# Designing a minibinder for a hemerythrin-like protein

The target is a hemerythrin-like domain-containing protein from Rhodospirillales.

Target sequence: MTGTIIWRDDMSVGNSDLDHQHRRLIDTANMVRGLSGDEDAEIIQAALDEVVEYILHHLDFEEDLLAKNSYKGLIEHKKKHEFFRECVQTIYANKSIATSKMLSDTMDRLIDHIMNDDKEYICCL

Starting binder, 67 residues: SKEELQEKALQALINAPEFTEEQADELEELAEEYGASEEAIEVIEELKENYDENPAKLLRKFIKAIQ

Computed backbone of the complex, before any changes:
Amino acid sequence: MTGTIIWRDDMSVGNSDLDHQHRRLIDTANMVRGLSGDEDAEIIQAALDEVVEYILHHLDFEEDLLAKNSYKGLIEHKKKHEFFRECVQTIYANKSIATSKMLSDTMDRLIDHIMNDDKEYICCL
Amino acid sequence: SKEELQEKALQALINAPEFTEEQADELEELAEEYGASEEAIEVIEELKENYDENPAKLLRKFIKAIQ
């Protein structure tokens, strides 16, 4: 059983811009986890449009910042981001069949990435 | 149905790190039942052989083939 994700100080990566974006992603995850699964397709598609645009923006922003800080793990981190880009682009290309479960699973996986993989670059920021 | 196949394939892509041989078998069954193209069947056969090696790219290829 999944509950609402509440921001904790140990989720911080030590950078205010990234923390702000991660908090917004957590808020988005909580919103989509609240969808019941019987919403109209138009509601799901509108949520998808907003989610996809912000995810792609965040991934670009994070990679640029890590590159500017010469993070040694950037190549491997980008490989993890490639998966998310492929997912959201493919869901978007097939938005007529997108479901609330697809959105919530995507956001849950992204939050797991933030909690685990993003902590690896804290020392570089 | 085509929609059932599309939904399962897309959901599998989202969960690709946990993709299993059983899921590959289910996709093949649905693809055969739907009457998917030879191209799509060839992709699912490759996916079954390589289900534990970067399945996301093959799943995306499969999704395109059944559109």
């Amino acid at each position: 059983m999944t509950g609402t994700i509440i921001w904790r100080d140990d989720m911080s990566v030590g950078n205010s811009d990234l923390d702000h974006q991660h908090r917004r992603l957590i808020d988005t995850a909580n919103m989509v986890r609240g969808l019941s699964g019987d919403e109209d397709a138009e509601i799901i598609q509108a949520a998808l449009d907003e989610v996809v645009e912000y995810i792609l923006h965040h991934l670009d922003f994070e990679e640029d910042l890590l590159a500017k800080n010469s993070y040694k793990g950037l190549i491997e981190h980008k490989k993890k981001h490639e998966f998310f880009r492929e997912c959201v682009q493919t869901i978007y290309a097939n938005k007529s069949i997108a479901t609330s479960k697809m959105l919530s699973d995507t956001m849950d996986r992204l939050i797991d990435h933030i909690m685990n993989d993003d902590k690896e670059y804290i020392c570089c920021l | 149905s085509k929609e059932e196949l599309q939904e399962k394939a897309l959901q599998a892509l989202i969960n690709a790190p946990e993709f299993t041989e059983e899921q590959a078998d289910e996709l093949e069954e649905l693809a055969e039942e739907y009457g998917a193209s030879e191209e799509a069947i060839e992709v699912i056969e490759e996916l079954k052989e390589n289900y534990d090696e970067n399945p996301a790219k093959l799943l995306r290829k499969f999704i395109k083939a059944i559109q």

Every structure and binding outcome here is computed rather than measured.

## 1. Candidate Q6H/Q11F/L13Y/E18D

In the binder's first helix, Q6 grazes target I97, Q11 lies against target K101 and M102 and hydrogen-bonds to D105, and L13 rests on target C87 and T90. Binder E18, in the following loop, forms a salt bridge with target R109. Should Q6H/Q11F/L13Y/E18D be avoided?

Result: Yes, predicted binding drops sharply. No reliable complex emerges. Two new aromatic rings may crowd the helix face, but the four mutations cannot be judged separately. The starting binder remains the parent sequence, the best so far.

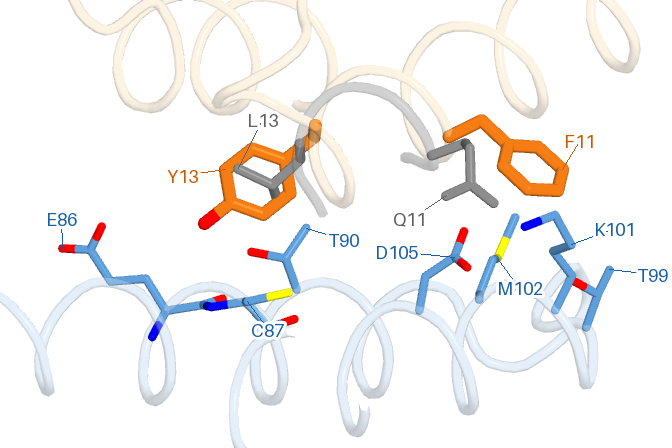
L13Y and Q11F near target C87, T90, K101, M102 and D105, with old side chains gray, new ones orange and target residues blue. Only one of the repeated predictions is pictured each time, with dashes for its possible hydrogen bonds; only those that persist from model to model count as bonds in the text.

## 2. Candidate L10N/L13Y/E18K

Binder L10, in helix 1, nestles among target T90, I91, I97 and M102. Beside it L13 covers target C87 and T90, while E18 pairs with target R109. Had the binder carried L10N/L13Y/E18K, would it hold on more firmly?

Result: No, far less firmly in the prediction, which finds no dependable placement. Asparagine brings a polar amide to a greasy patch and lysine puts positive charge near arginine; either could contribute.

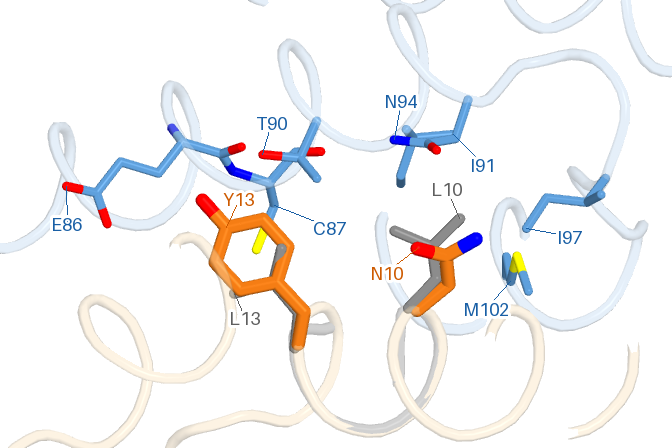
L10N and L13Y overlaid on the parent's pose, near target C87, T90, I91, I97 and M102.

## 3. Candidate E7I/A16F/E18Q/K57R

Binder E7 leans on target I97 from helix 1. In the loop, A16 brushes target F83 and E18 pairs with R109; in helix 4, K57 just reaches target E86. What does E7I/A16F/E18Q/K57R do to binding?

Result: It severely impairs predicted binding, leaving the arrangement uncertain. Glutamine cannot form a salt bridge, and phenylalanine may be too large at position 16, though neither is tested alone.

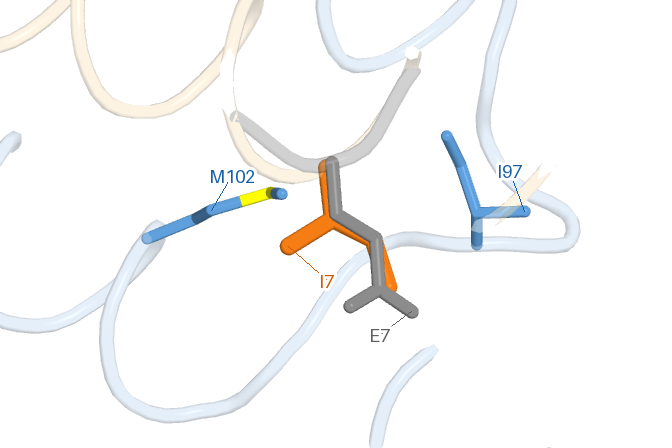
E7I beside target I97 and M102.

## 4. Candidate A56Y

Binder A56, in helix 4, sets its methyl group against target F83. If A56Y were built, would it beat the parent sequence?

Result: Probably not; it is predicted to fall short. Tyrosine keeps the contact with target F83 and also reaches E86, so touching more is not enough. A small side chain may let the helix sit more comfortably here.

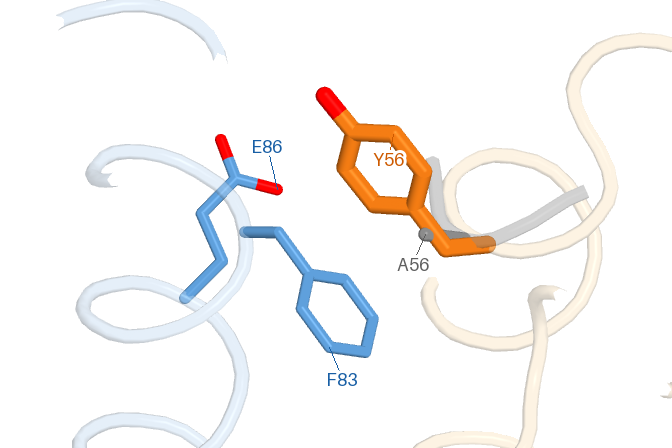
A56Y beside target F83 and E86.

## 5. Candidate E7Q/Q11M/E18D/K64E

Binder E7 touches target I97, Q11 contacts target K101, M102 and D105, and E18 pairs with target R109. Binder K64, in helix 4, has no lasting partner on the target. Does E7Q/Q11M/E18D/K64E leave affinity unchanged?

Result: No, predicted affinity increases, and this becomes the parent sequence. Q7 hydrogen-bonds to the backbone of target I97 and lies against I97 and M102. M11 keeps target K101 and M102 but gives up the hydrogen bond to D105, a partner that binder N15 now picks up. D18 preserves the salt bridge, and E64 stays out of contact. Binder Q6 also settles onto target I97, and L10 reaches target N94.

A snugger helix 1 plausibly explains the gain, with credit belonging to the set. E18D also appears in candidate 1, so a group's outcome need not describe each member.

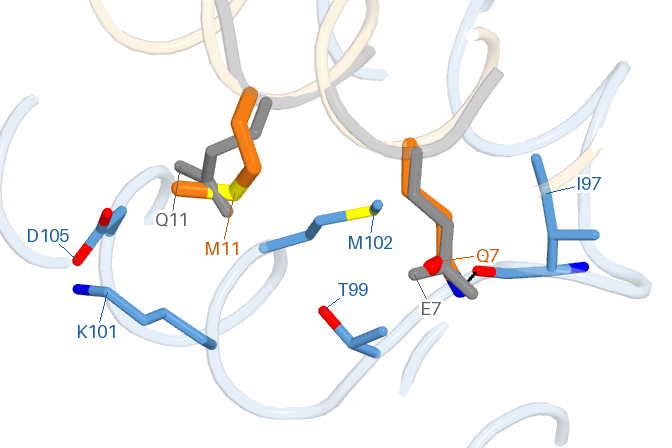
Q11M and E7Q near target I97, T99, K101, M102 and D105.

## 6. Candidate E3V

Binder E3, near the start of helix 1, rests against target I97. Should E3V be avoided?

Result: No, it boosts predicted binding and joins the parent sequence. Valine touches the same residue, and its hydrocarbon side chain probably suits isoleucine better than a charged carboxylate does.

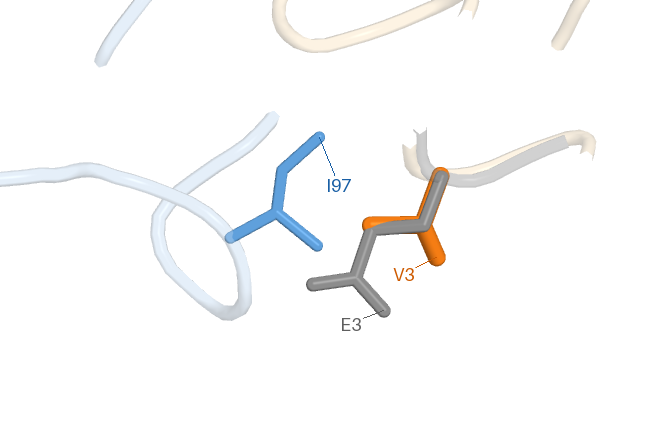
E3V beside target I97.

## 7. Candidate I63N

Binder I63, in helix 4, sits against target T90. With I63N, would the binder grip more firmly?

Result: No, the modelled grip is weaker. Asparagine still touches target T90, but binder N15 loses its hydrogen bond to target D105. Giving up nonpolar packing may shift the binder enough to disturb that other contact.

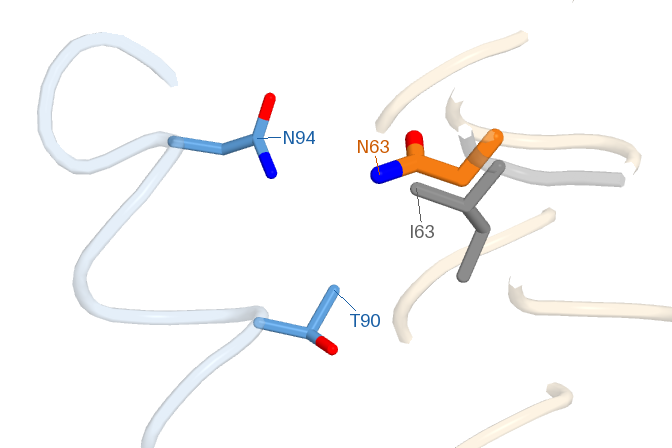
I63N near target T90 and N94.

## 8. Candidate L10F/D18F/R60H

Binder L10 is now surrounded by target T90, I91, N94, I97 and M102. Binder D18 forms a salt bridge with target R109, and R60, in helix 4, forms one with target E86. How does L10F/D18F/R60H affect binding?

Result: It greatly impairs predicted binding, and no trustworthy pose is found. Both salt bridges lose their charged binder partner, and a rigid ring may fit poorly where leucine sat. The parent sequence stands.

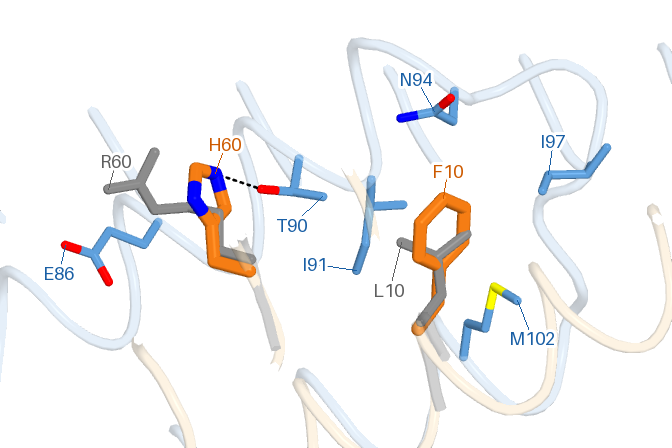
L10F and R60H near target E86, T90, I91, N94, I97 and M102.

## 9. Candidate Q7N/L10Y/R60E

Binder Q7 hydrogen-bonds to the target's I97 backbone, L10 fills the neighboring patch, and R60 pairs with target E86. Would a Q7N/L10Y/R60E variant outdo the parent sequence?

Result: Probably not; it is predicted to fall far short, with no settled docking. Asparagine may be too short for the hydrogen bond, tyrosine too bulky for the patch, and glutamate repelled by target E86.

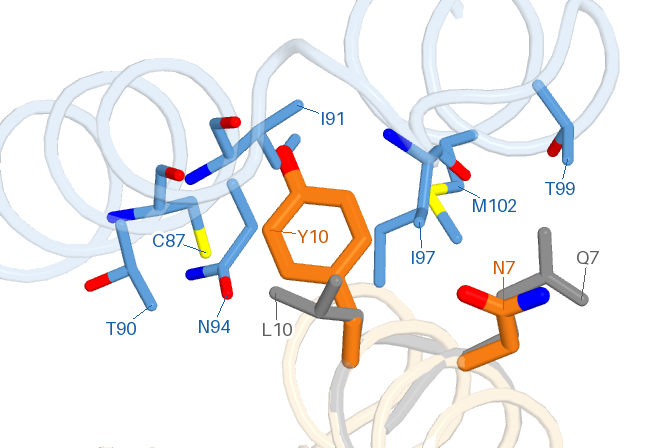
L10Y and Q7N overlaid on the parent's pose, near target T90, I91, N94, I97 and M102.

## 10. Candidate L10V/M11D/N15A/A56F

Along helix 1, binder L10 contacts the patch around target I91, M11 lies on target K101 and M102, and N15 hydrogen-bonds to target D105 and R109. Binder A56 meets target F83. Does affinity survive L10V/M11D/N15A/A56F intact?

Result: No, predicted affinity plunges. V10 retains only target M102, D11 hardly reaches K101 and M102, and A15 loses its hydrogen bonds. F56 touches target F83 and E86, as tyrosine did, and binder Q7 gains target T99. The shorter side chains probably leave helix 1 with too little hold.

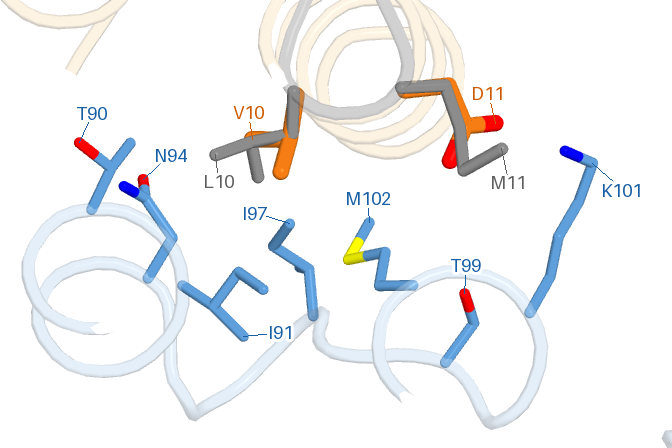
L10V and M11D near target T90, I91, I97, K101 and M102.

## 11. Candidate Q7M/L10A/I14M/D18E

Binder Q7 and L10 both meet target I97 and M102. Further along helix 1, I14 lies on target I91, M102 and D105, and its backbone hydrogen-bonds to target R109, which is also binder D18's partner. Is Q7M/L10A/I14M/D18E one to avoid?

Result: Yes, predicted binding falls steeply, with no credible complex. D18E merely restores the starting residue. Likelier causes are the gap alanine would leave and the loss of Q7's hydrogen-bonding amide.

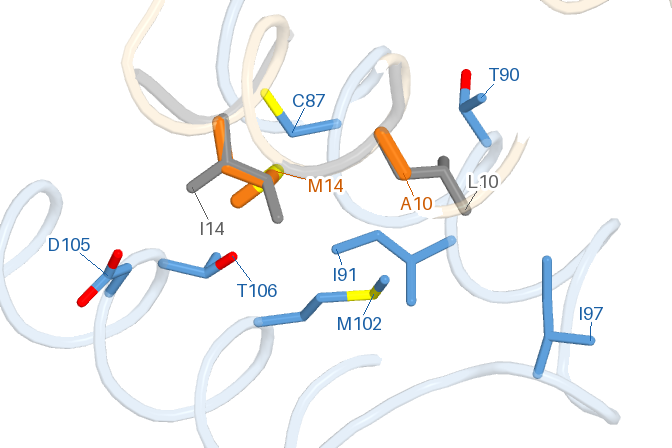
I14M and L10A overlaid on the parent's pose, near target I91, I97, M102, D105 and T106.

## 12. Candidate V3I/N15L/I63G/Q67F

Binder V3 touches target I97, N15 hydrogen-bonds to target D105 and R109, and I63 rests on target T90. The binder's last residue, Q67, hydrogen-bonds to target N94. Would V3I/N15L/I63G/Q67F give a firmer hold?

Result: No, the computed hold is much weaker and the placement unresolved. Leucine and phenylalanine cannot make those side-chain hydrogen bonds, while glycine removes packing and may loosen helix 4.

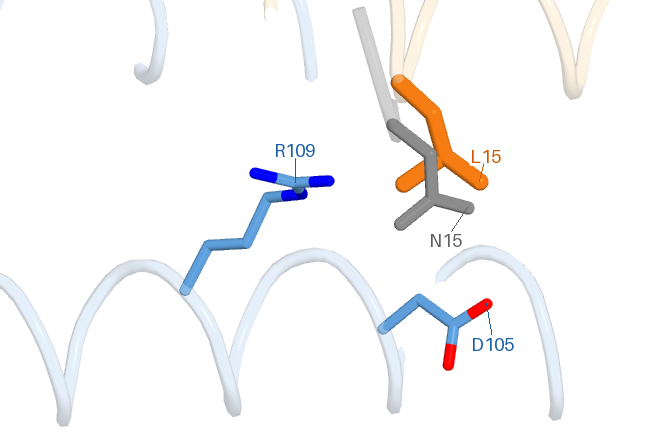
N15L beside target D105 and R109.

## 13. Candidate Q7Y/L10S/P17G

Binder Q7 bonds to the target's I97 backbone, L10 sits in the adjoining patch, and P17, in the loop after helix 1, lies against target F83 and R109. What happens to binding with Q7Y/L10S/P17G?

Result: Predicted binding is badly impaired, and no convincing pose appears. Serine offers little nonpolar surface, while glycine removes proline's ring and frees the loop; both could matter, as could tyrosine's bulk.

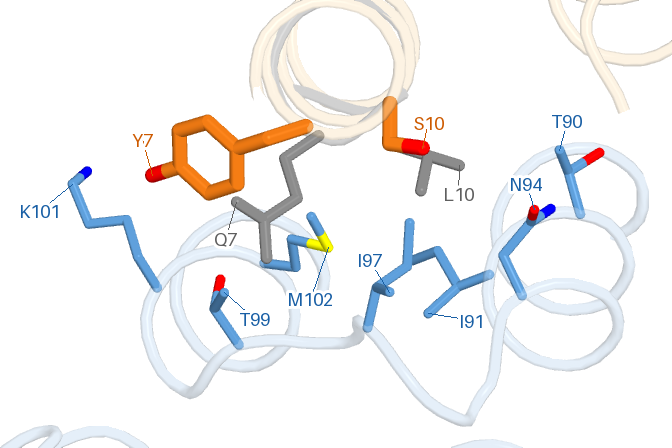
Q7Y and L10S overlaid on the parent's pose, near target T90, I91, I97, T99 and M102.

## 14. Candidate Q7N/L10Q/P17L/A56M

Binder Q7 and L10 share target I97 and M102, while binder P17 and A56 both touch target F83. If Q7N/L10Q/P17L/A56M were made, would it beat the parent sequence?

Result: Probably not; it trails by a wide margin in the prediction, without a reliable docking. Glutamine puts a polar tip in leucine's place, and two larger side chains may compete for room around target F83.

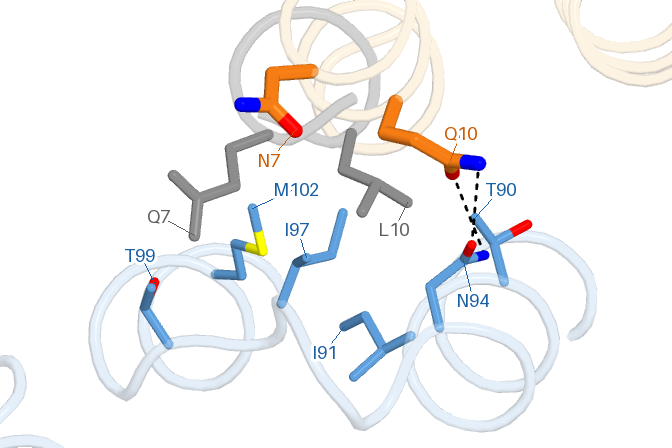
L10Q and Q7N near target T90, I91, N94, I97 and M102.

## 15. Candidate E21L/E53K/R60V

Binder E21, in helix 2, and E53, in a loop, make no steady contact with the target. Binder R60 lies against target E86 and forms a salt bridge with it. Does E21L/E53K/R60V leave affinity where it was?

Result: No, predicted affinity rises, and all three mutations enter the parent sequence. L21 and K53 remain out of contact, V60 only skims target E86 and T90, and binder N15 loses its bond to target D105. These changes in contact do not explain the gain.

In this model binder K57 forms salt bridges with target E82 and E86, so R60's former partner is still paired. The lost N15 bond also accompanies I63N, so it cannot by itself decide an outcome.

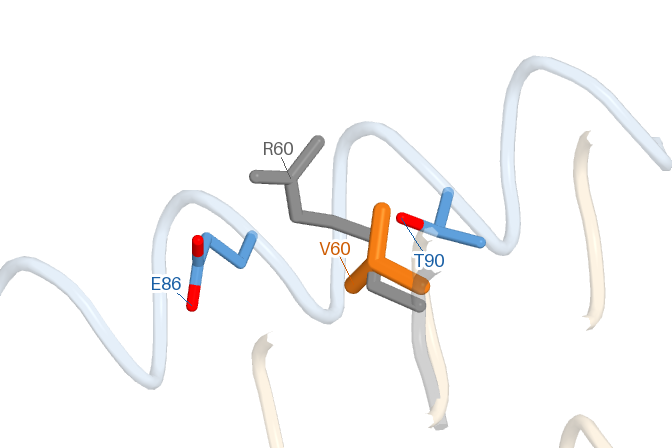
R60V beside target E86 and T90.

## 16. Candidate V3E/Q7H/A56K/I63A

Binder V3 and Q7 both meet target I97, while in helix 4, A56 touches target F83 and I63 touches target T90. Should we steer clear of V3E/Q7H/A56K/I63A?

Result: Yes, predicted binding drops a long way, and the complex is poorly defined. V3E undoes a mutation favored on its own, and positions 56 and 63 again lose residues that the single mutations supported. These costs may add up.

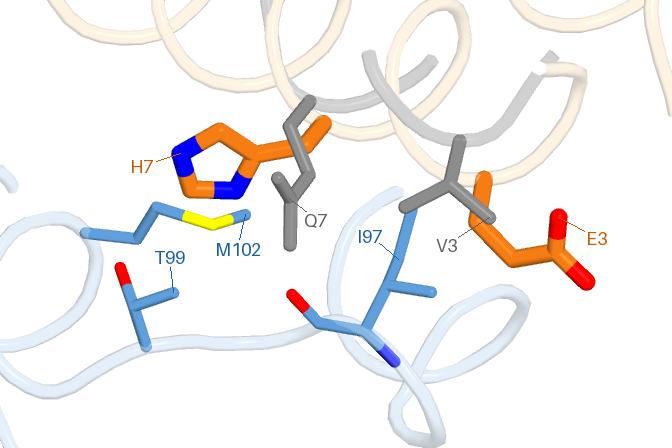
Q7H and V3E near target I97, T99 and M102.

## 17. Candidate L10M/L13Q/A56V

Binder L10 contacts target T90, I91, N94, I97 and M102, L13 covers target C87 and T90, and A56 meets target F83. With L10M/L13Q/A56V, would the binder hold more tightly?

Result: No, it is predicted to hold less tightly. M10 keeps leucine's partners except target I91. Q13 gives up target C87 but hydrogen-bonds to T90 and the E86 backbone, and V56 still touches target F83. The new hydrogen bonds may not repay the lost nonpolar packing. The parent sequence is retained.

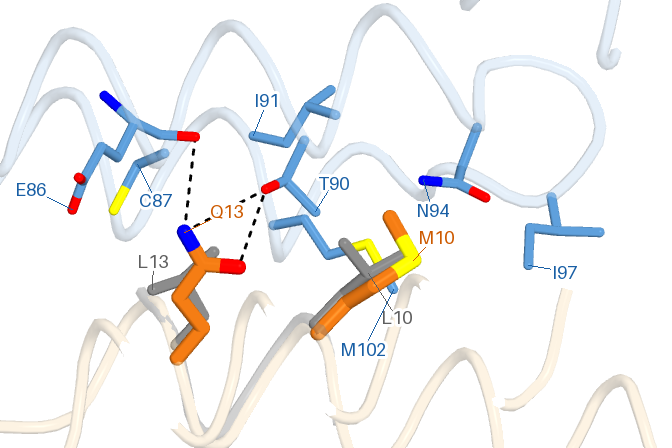
L10M and L13Q near target E86, C87, T90, I91, I97 and M102.

## What this target wants from a binder

The best design is candidate 15, carrying E3V/E7Q/Q11M/E18D/E21L/E53K/R60V/K64E. Its interface is modelled with confidence, and its predicted binding is far better than the starting binder's.

Final sequence: SKVELQQKALMALINAPDFTLEQADELEELAEEYGASEEAIEVIEELKENYDKNPAKLLVKFIEAIQ

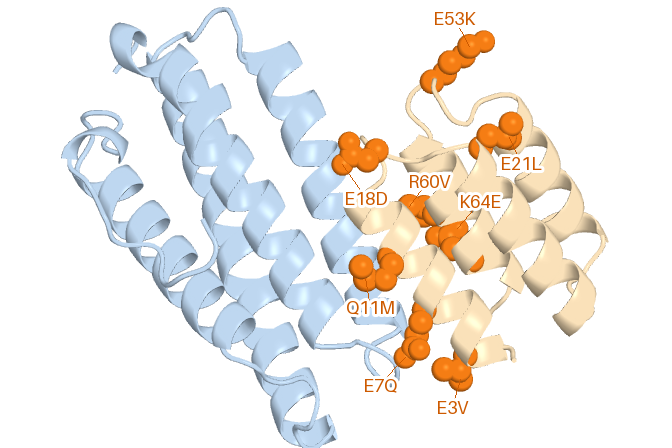
The final complex, with the target pale blue, the binder pale orange and side chains that differ from the start as orange spheres.

The predictions favor a nonpolar stripe along binder helix 1: V3 on target I97, M11 on target K101 and M102, and L10, L13 and I14 across target C87, T90, I91 and M102. Every candidate replacing L10 fares worse, though each also carries other mutations.

Around that stripe they favor polar side chains with definite partners: binder Q7 for the target's I97 backbone, N15 and an acidic residue 18 for target R109, K57 for target E82 and E86, and Q67 for target N94. Binder P17 and a small A56 suit target F83, and nonpolar I63 suits target T90. The salt bridge from binder position 60 appears dispensable.

The clearest things to avoid, each disfavored in a direct comparison, are glutamate at binder position 3, tyrosine at 56 and asparagine at 63. More tentatively, the predictions argue against replacing L10, enlarging residue 56 in other ways, or removing the negative charge at 18.